Mutating an antibody Fv against a MaoC-like domain

The surface covered by this antibody combines the N-terminal loop of a MaoC-like domain-containing protein from Actinomycetes with the strands beside it, mixing charged side chains with nonpolar patches. Every complex described here is a computed model, and every binding outcome is a prediction rather than a measurement.

Target: MRDLYVGERLPELRLTVELGAMKVFSVLMADPNPIHFDPAHTAALGLGDRPVNQGTLTLSYPVDALLAVLDDPARIRRVRCRFAGSVVADDVVTAGGEVTARHPTGATVSIWLDVEGRGRVLTGEVDVDLS

Starting Fv: VH: QVQLTESGPGLVAPSQSLSITCTVSGFDFNKRAVHWVRQPPGKGLEWLVVIFSHGKTSYNSALKSRLSISKDNSKSQVFLKMNSLQTDDTAMYYCARQHETLYWGQGTTLTVSS VL: DIELTQSPATLSVTPGDSVSLSCRASQSIEGGLHWYQQKSHESPRLLIKYASKLESGIPSRFSGSGSGTDFTLSINSVETEDFGMYFCQQDGYPPLTFGGGTKLEIK

Backbone model:
């Protein structure tokens, strides 16, 4: 496990949001909402012509960036987030984070997700147990 | 070599506004947090504000209504603004970069006097 | 906010003496305490991080100990360049706070 100290940035995680992964996630979560896989449906709702990513899958990207520096996902005690925008299929996203508080048994990490060309769509705070 | 250099007006009248600049070099400005801390003559250190590399800010709650912080990544500069200055705002003002712990600039003196 | 109380306020010593400076936190901060030195007309310089970890380039006559609420900075055989102010600081439990300082002066 990497040391987490105040002011340290997480390694960035950059990826393209894949419709195939969104479809798999919809099946795993038993979420049949077609906005996640059907471009005609999102267009009919005025959400654009690309399927909208699930909020929980969108959150998983910055959480994965944090998990890259932790030895155990159970160290994540609390995640709070705010969505400022949607992520759609084929978006290129970059997940990041920064340690904002550190004491010997825990840390607070700010997390975010940026969409190339549209900026920040998610911000959050994660409480991490380091005992 | 990390360097932080504060610059400001030196002397300001009461009720006016302060703007001071921290110019930084020798580290990746886009990836480090910067604090402002002041020290009145002969007294201890008072933390004012932080701006994290990702843009989140946090302010000393007693002073929050009078403070703002911003930065210009292209110039590697952090700006502190303080309104409604009074004589007890007279102090040495430091910027400090945080990566784990603080690394301090040399400071700039502000005197608030009629 | 976490208050850090340093004692004594002033410590007068002769070069060669060994001294201890105290910092007490208003609640447990585990080991999340840092020590800084500030010489006259200079900015603070980091000495000790996380209660006991000596910063690179700092002489080994400096050491730190403690956890919870009670912390100590020790200087073994004070040298003339050691005179100045010493501050403790924490940032594990926002907001960031400093102790009031101990002045180390020549007797």

Binder residues are marked HC (heavy chain) or LC (light chain), and unmarked residues belong to the target. Numbering is sequential along each chain. Initially, HC CDR-H2 lies against R9, E98 and their neighbours, HC CDR-H3 meets Y5 and V6, and the LC reaches from A101 to T105. Each variant is made from and compared with the incumbent, the best design so far.

1. Is HC H99E expected to improve, impair or maintain binding? Prediction: likely impairs it greatly. HC H99, in CDR-H3, only grazes Y5 and V6, yet with glutamate the complex cannot be modelled reliably. Such light contacts do not explain the loss, and the starting design stays.

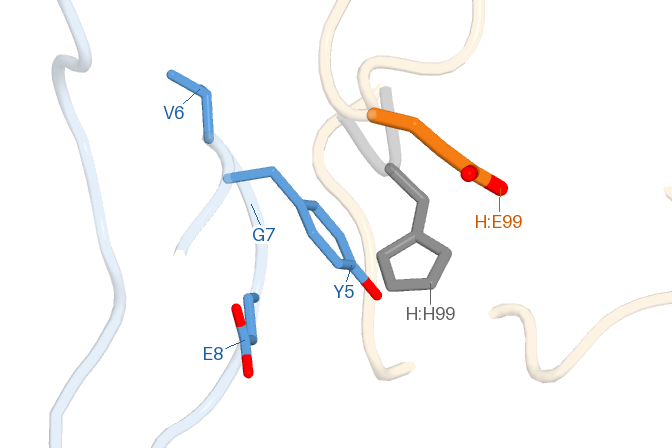
HC H99E near Y5, V6, G7 and E8, with the old side chain gray, the new one orange and target residues blue. Dashes in these pictures mark polar contacts in a single prediction; some don't hold up in repeat predictions, and the text doesn't count them.

2. Does binding go up, down or stay flat after LC G32H? Prediction: up, making this the incumbent. The CDR-L1 glycine merely brushes P104, whereas histidine hydrogen-bonds to D3 and R102 and packs against R102. A ring that can donate and accept hydrogen bonds plausibly suits these oppositely charged residues. Elsewhere, HC F52 gains packing on V6 and G7, HC H54 bonds to S110, and HC S53 loses its backbone bond to R9.

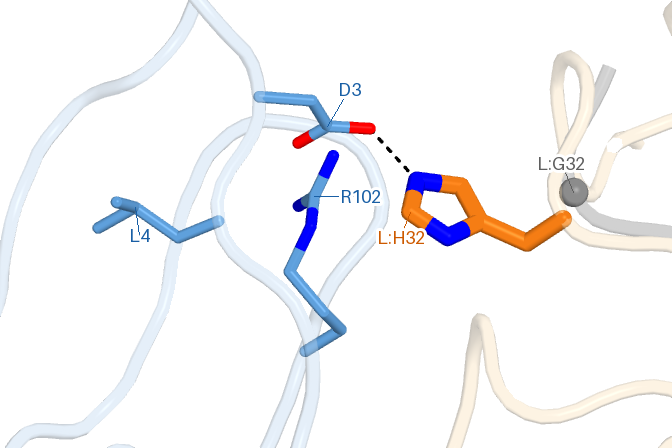
LC G32H with D3, L4 and R102, the old binder laid onto the new pose.

3. Is the variant with HC S53T and LC E30D predicted to be the better binder? Prediction: no, far worse, with no dependable pose. HC S53 hydrogen-bonds to R9 and E98, while LC E30 forms a salt bridge with R102. An added methyl could crowd the first site, and a shorter acid could fall short of the second, but the pairing hides which matters.

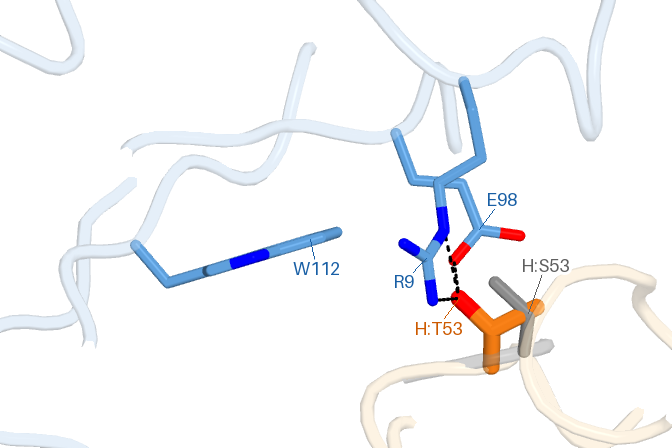
HC S53T with R9, E98 and W112.

4. Is HC K31W affinity-enhancing, affinity-reducing or affinity-neutral in the model? Prediction: strongly affinity-reducing. The CDR-H1 lysine makes only glancing contact with R9, and the tryptophan variant finds no reliable placement. A rigid indole may fit this charged edge less readily than a flexible lysine.

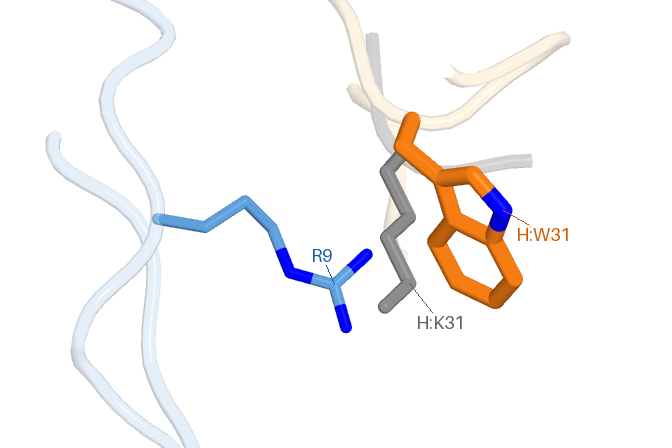
HC K31W beside R9.

5. What does HC S53N do to complex formation? Prediction: it is heavily disfavoured, and no trustworthy pose emerges. Asparagine can also hydrogen-bond, so polarity alone seems insufficient. Serine's small size probably helps it reach R9 and E98 while its backbone also bonds to E98.

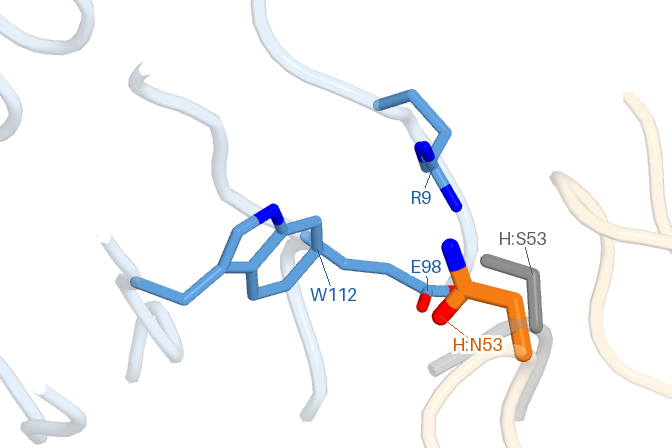
HC S53N on the earlier design's pose, with R9, E98 and W112.

6. Should HC S53W, HC K56T, LC G92H and LC Y93A together improve, impair or maintain binding? Prediction: they likely impair it severely, leaving the pose uncertain. They remove the serine hydroxyl, the lysine that pairs with E125 and packs on T100, and the tyrosine resting on H103 and P104. They also enlarge a glycine near R102. No single mutation can be blamed.

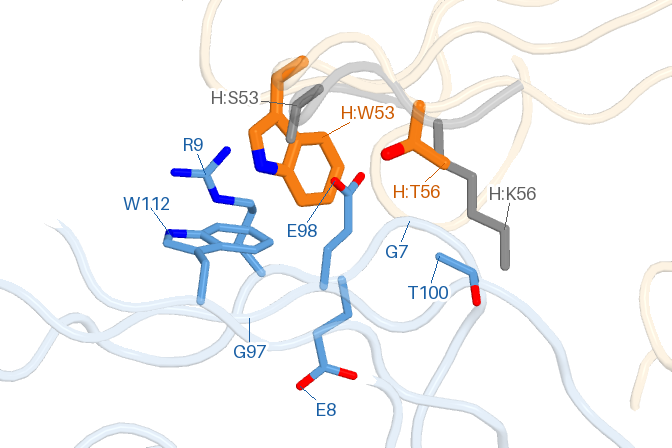
HC S53W and HC K56T on the earlier design's pose, with G7, R9, E98, T100 and W112.

7. Up, down or flat after HC S53R, LC D91E, LC G92P and LC Y93F? Prediction: far down, without a credible pose. Arginine could in principle pair with E98, but it brings bulk and positive charge next to R9. The CDR-L3 mutations also alter the loop facing R102 to P104, so the cause is unresolved.

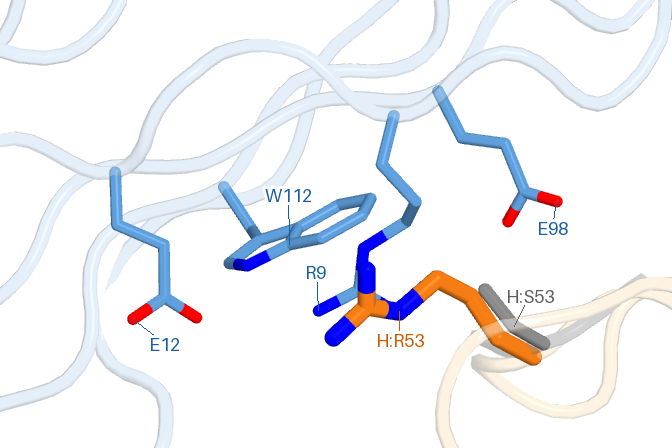
HC S53R on the earlier design's pose, with R9, E12, E98 and W112.

8. Do HC N30T, HC H99E, LC G92A and LC Y93S give the better predicted binder? Prediction: yes, and all are carried forward. HC E99 now hydrogen-bonds to Y5, and LC A92 makes a backbone-to-backbone bond with H103. LC S93 gives up the tyrosine's packing on H103 and P104, while HC T30, like the asparagine, just skims R9. Credit cannot be divided, but the glutamate that fared badly in variant 1 is accommodated in this setting.

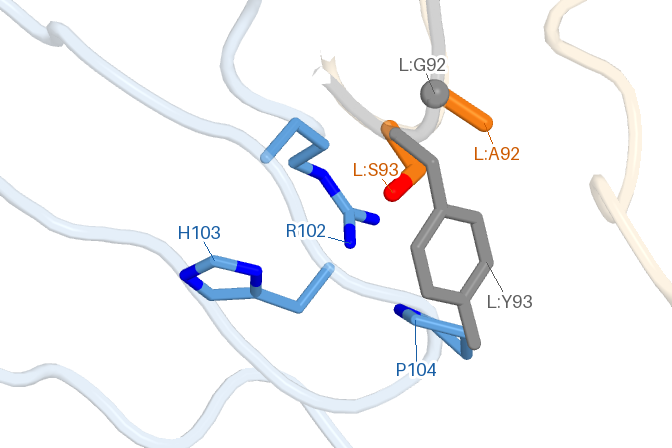
LC Y93S and LC G92A with R102, H103 and P104.

9. Does HC E100Y enhance predicted affinity, reduce it or leave it alone? Prediction: it reduces affinity sharply, and the complex has no convincing pose. HC E100, in CDR-H3, packs against Y5. A second tyrosine might seem a natural partner, but the ring may need more room than this spot offers.

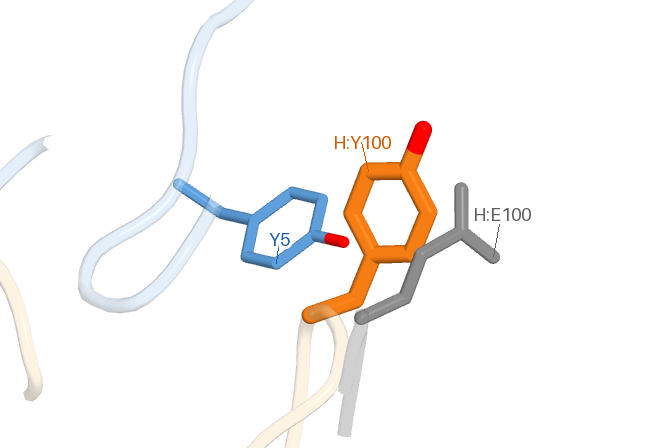
HC E100Y beside Y5.

10. How do HC V34I and LC L96F affect complex formation? Prediction: it is favoured, and both join the incumbent. Neither residue at HC position 34 steadily touches the target. LC F96, however, reaches V6 where leucine did not, a sensible nonpolar match, though it is not tested alone. LC P94 shifts from A101 to V6, and HC K31 packs on R9. The bonds from HC E99 to Y5 and from LC A92 to H103 are lost, so the predicted gain does not need them.

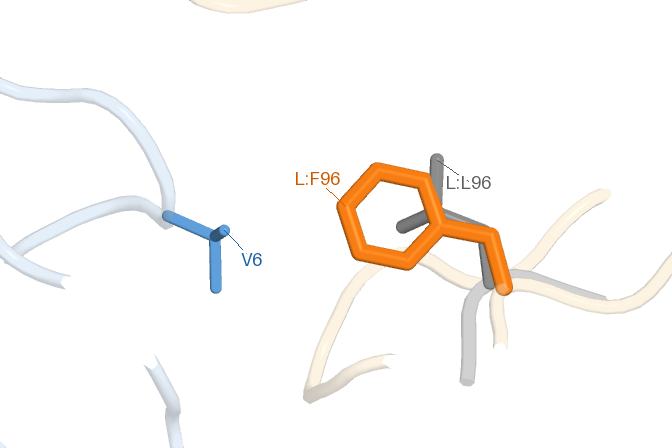
LC L96F beside V6.

11. Is the reversion HC E99H expected to improve, impair or maintain binding? Prediction: likely impairs it, so glutamate stays. Either side chain only grazes Y5, but with histidine HC K31 no longer packs on R9. Taken with variant 1, this suggests an indirect effect that depends on the surrounding sequence.

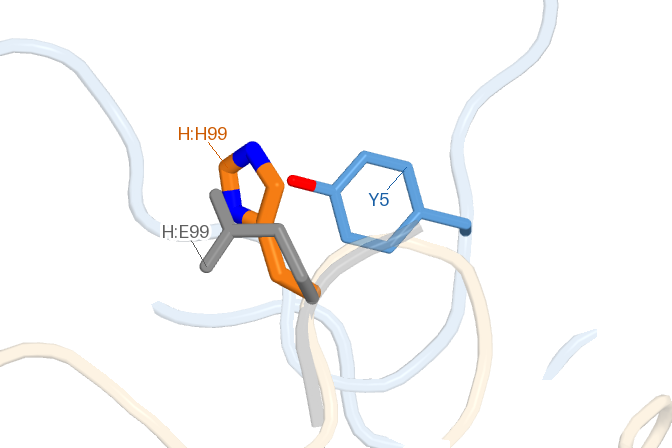
HC E99H beside Y5.

12. Up, down or flat after HC A33S and LC E30G? Prediction: far down. Glycine removes the salt bridge to R102, along with an unfavourable approach to acidic D3. HC S33 lightly touches G7 as well as E98, and LC H32 gains packing on Y5. The missing salt bridge is a plausible cause, though the serine may contribute.

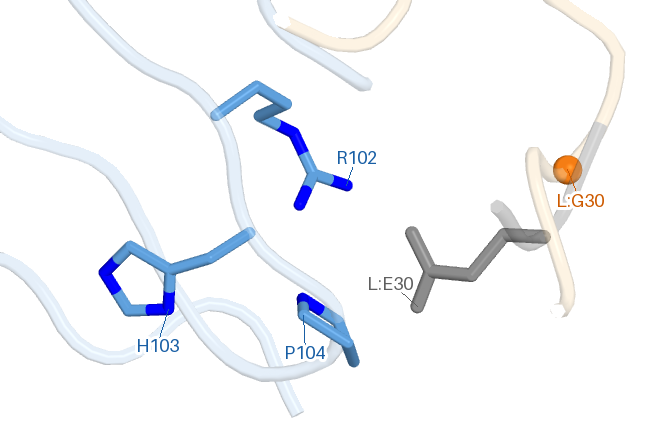
LC E30G with R102, H103 and P104.

13. Is HC S53T alone predicted to give the better binder? Prediction: no, a far worse one. Threonine keeps the hydrogen bonds to R9 and E98 and adds packing on both, so the contacts do not explain the result. Its methyl may strain a snug polar site. More contact need not mean a better fit.

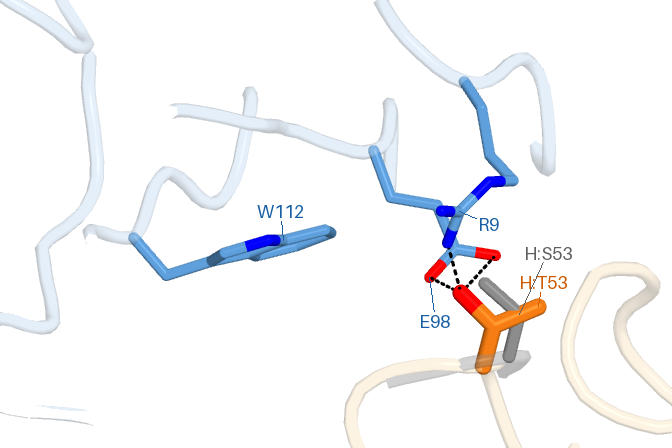
HC S53T with R9, E98 and W112.

14. Are HC K31I, HC S53V, LC P94Y and LC F96W together affinity-enhancing, affinity-reducing or affinity-neutral in the model? Prediction: strongly affinity-reducing, with no settled pose. Both HC residues facing R9 become nonpolar, and both LC residues on V6 grow. Losing the serine could suffice, judging by its other replacements, so this says little about the larger rings.

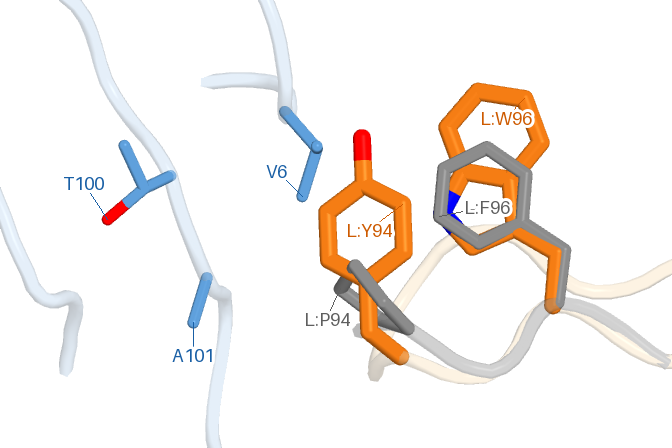
LC P94Y and LC F96W on the earlier design's pose, with V6, T100 and A101.

15. What does HC A33E do to complex formation? Prediction: it is heavily disfavoured, and the Fv cannot be placed reliably. The CDR-H1 alanine sits just within reach of E98. Glutamate would put extra bulk and a like charge there, and either could be responsible.

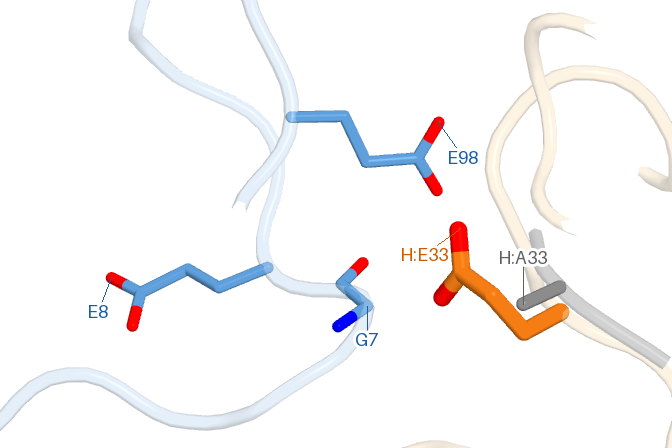
HC A33E on the earlier design's pose, with G7, E8 and E98.

16. Should HC F52Y with LC Y50K improve, impair or maintain binding? Prediction: the pair likely impairs it. HC Y52 retains the packing on V6, G7, E98 and T100 and adds a hydrogen bond to the T100 backbone. LC position 50 trades a faint contact with Y5 for one with D3. LC E30 gains packing on P104, but HC K31 loses its packing on R9. These shifts single out neither mutation.

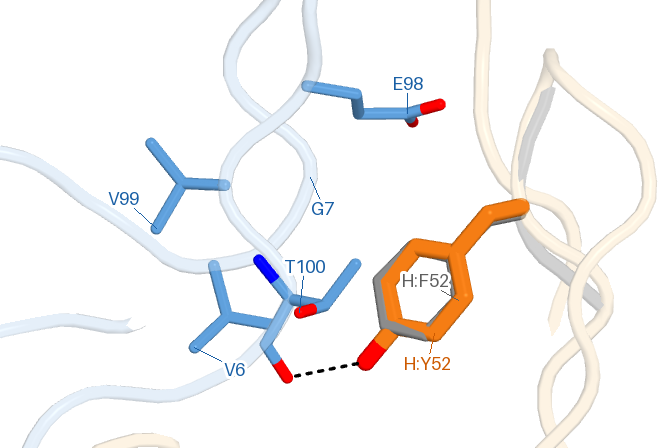
HC F52Y with V6, G7, E98, V99 and T100.

17. Up, down or flat after LC P94L? Prediction: up, and the leucine is kept. Both side chains pack on V6, and LC A92 loses a bond to the R102 backbone, so the contacts offer no clear reason. Leucine may cover the valine more closely or let CDR-L3 relax.

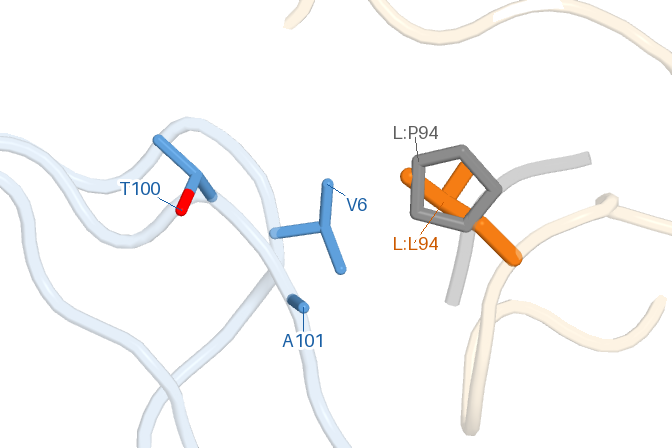
LC P94L with V6, T100 and A101.

Variant 17 is the best design overall, with a confidently modelled interface and predicted binding far better than the start. It carries HC N30T, V34I and H99E, and LC G32H, G92A, Y93S, P94L and L96F.

Final Fv: VH: QVQLTESGPGLVAPSQSLSITCTVSGFDFTKRAIHWVRQPPGKGLEWLVVIFSHGKTSYNSALKSRLSISKDNSKSQVFLKMNSLQTDDTAMYYCARQEETLYWGQGTTLTVSS VL: DIELTQSPATLSVTPGDSVSLSCRASQSIEGHLHWYQQKSHESPRLLIKYASKLESGIPSRFSGSGSGTDFTLSINSVETEDFGMYFCQQDASLPFTFGGGTKLEIK

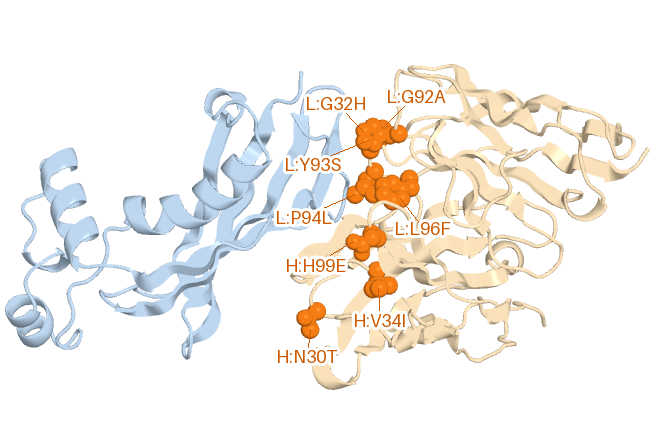
The final complex, with the target pale blue, the binder pale orange and side chains that differ from the start as orange spheres.

The predictions favour nonpolar cover for V6, supplied by HC F52, LC L94 and LC F96, while HC Q98 bonds to its backbone and joins HC E100 against Y5. At R9 and E98 they favour a small hydroxyl, HC S53, with HC H54 alongside bonding to E98 and S110 and packing on W112. At D3 and R102 they favour the polar ring of LC H32. Complementary charges complete the modelled interface: LC E30 with R102, HC K56 with E125, and HC K31 with E12. Glutamate is preferred at HC position 99 only in the later background.

The predictions argue most consistently against replacing HC S53, even with threonine. They also discourage tryptophan at HC position 31, tyrosine at HC position 100 and glutamate at HC position 33, beside E98. Shortening LC E30 or HC K56 looks risky, although those mutations appear only in combinations.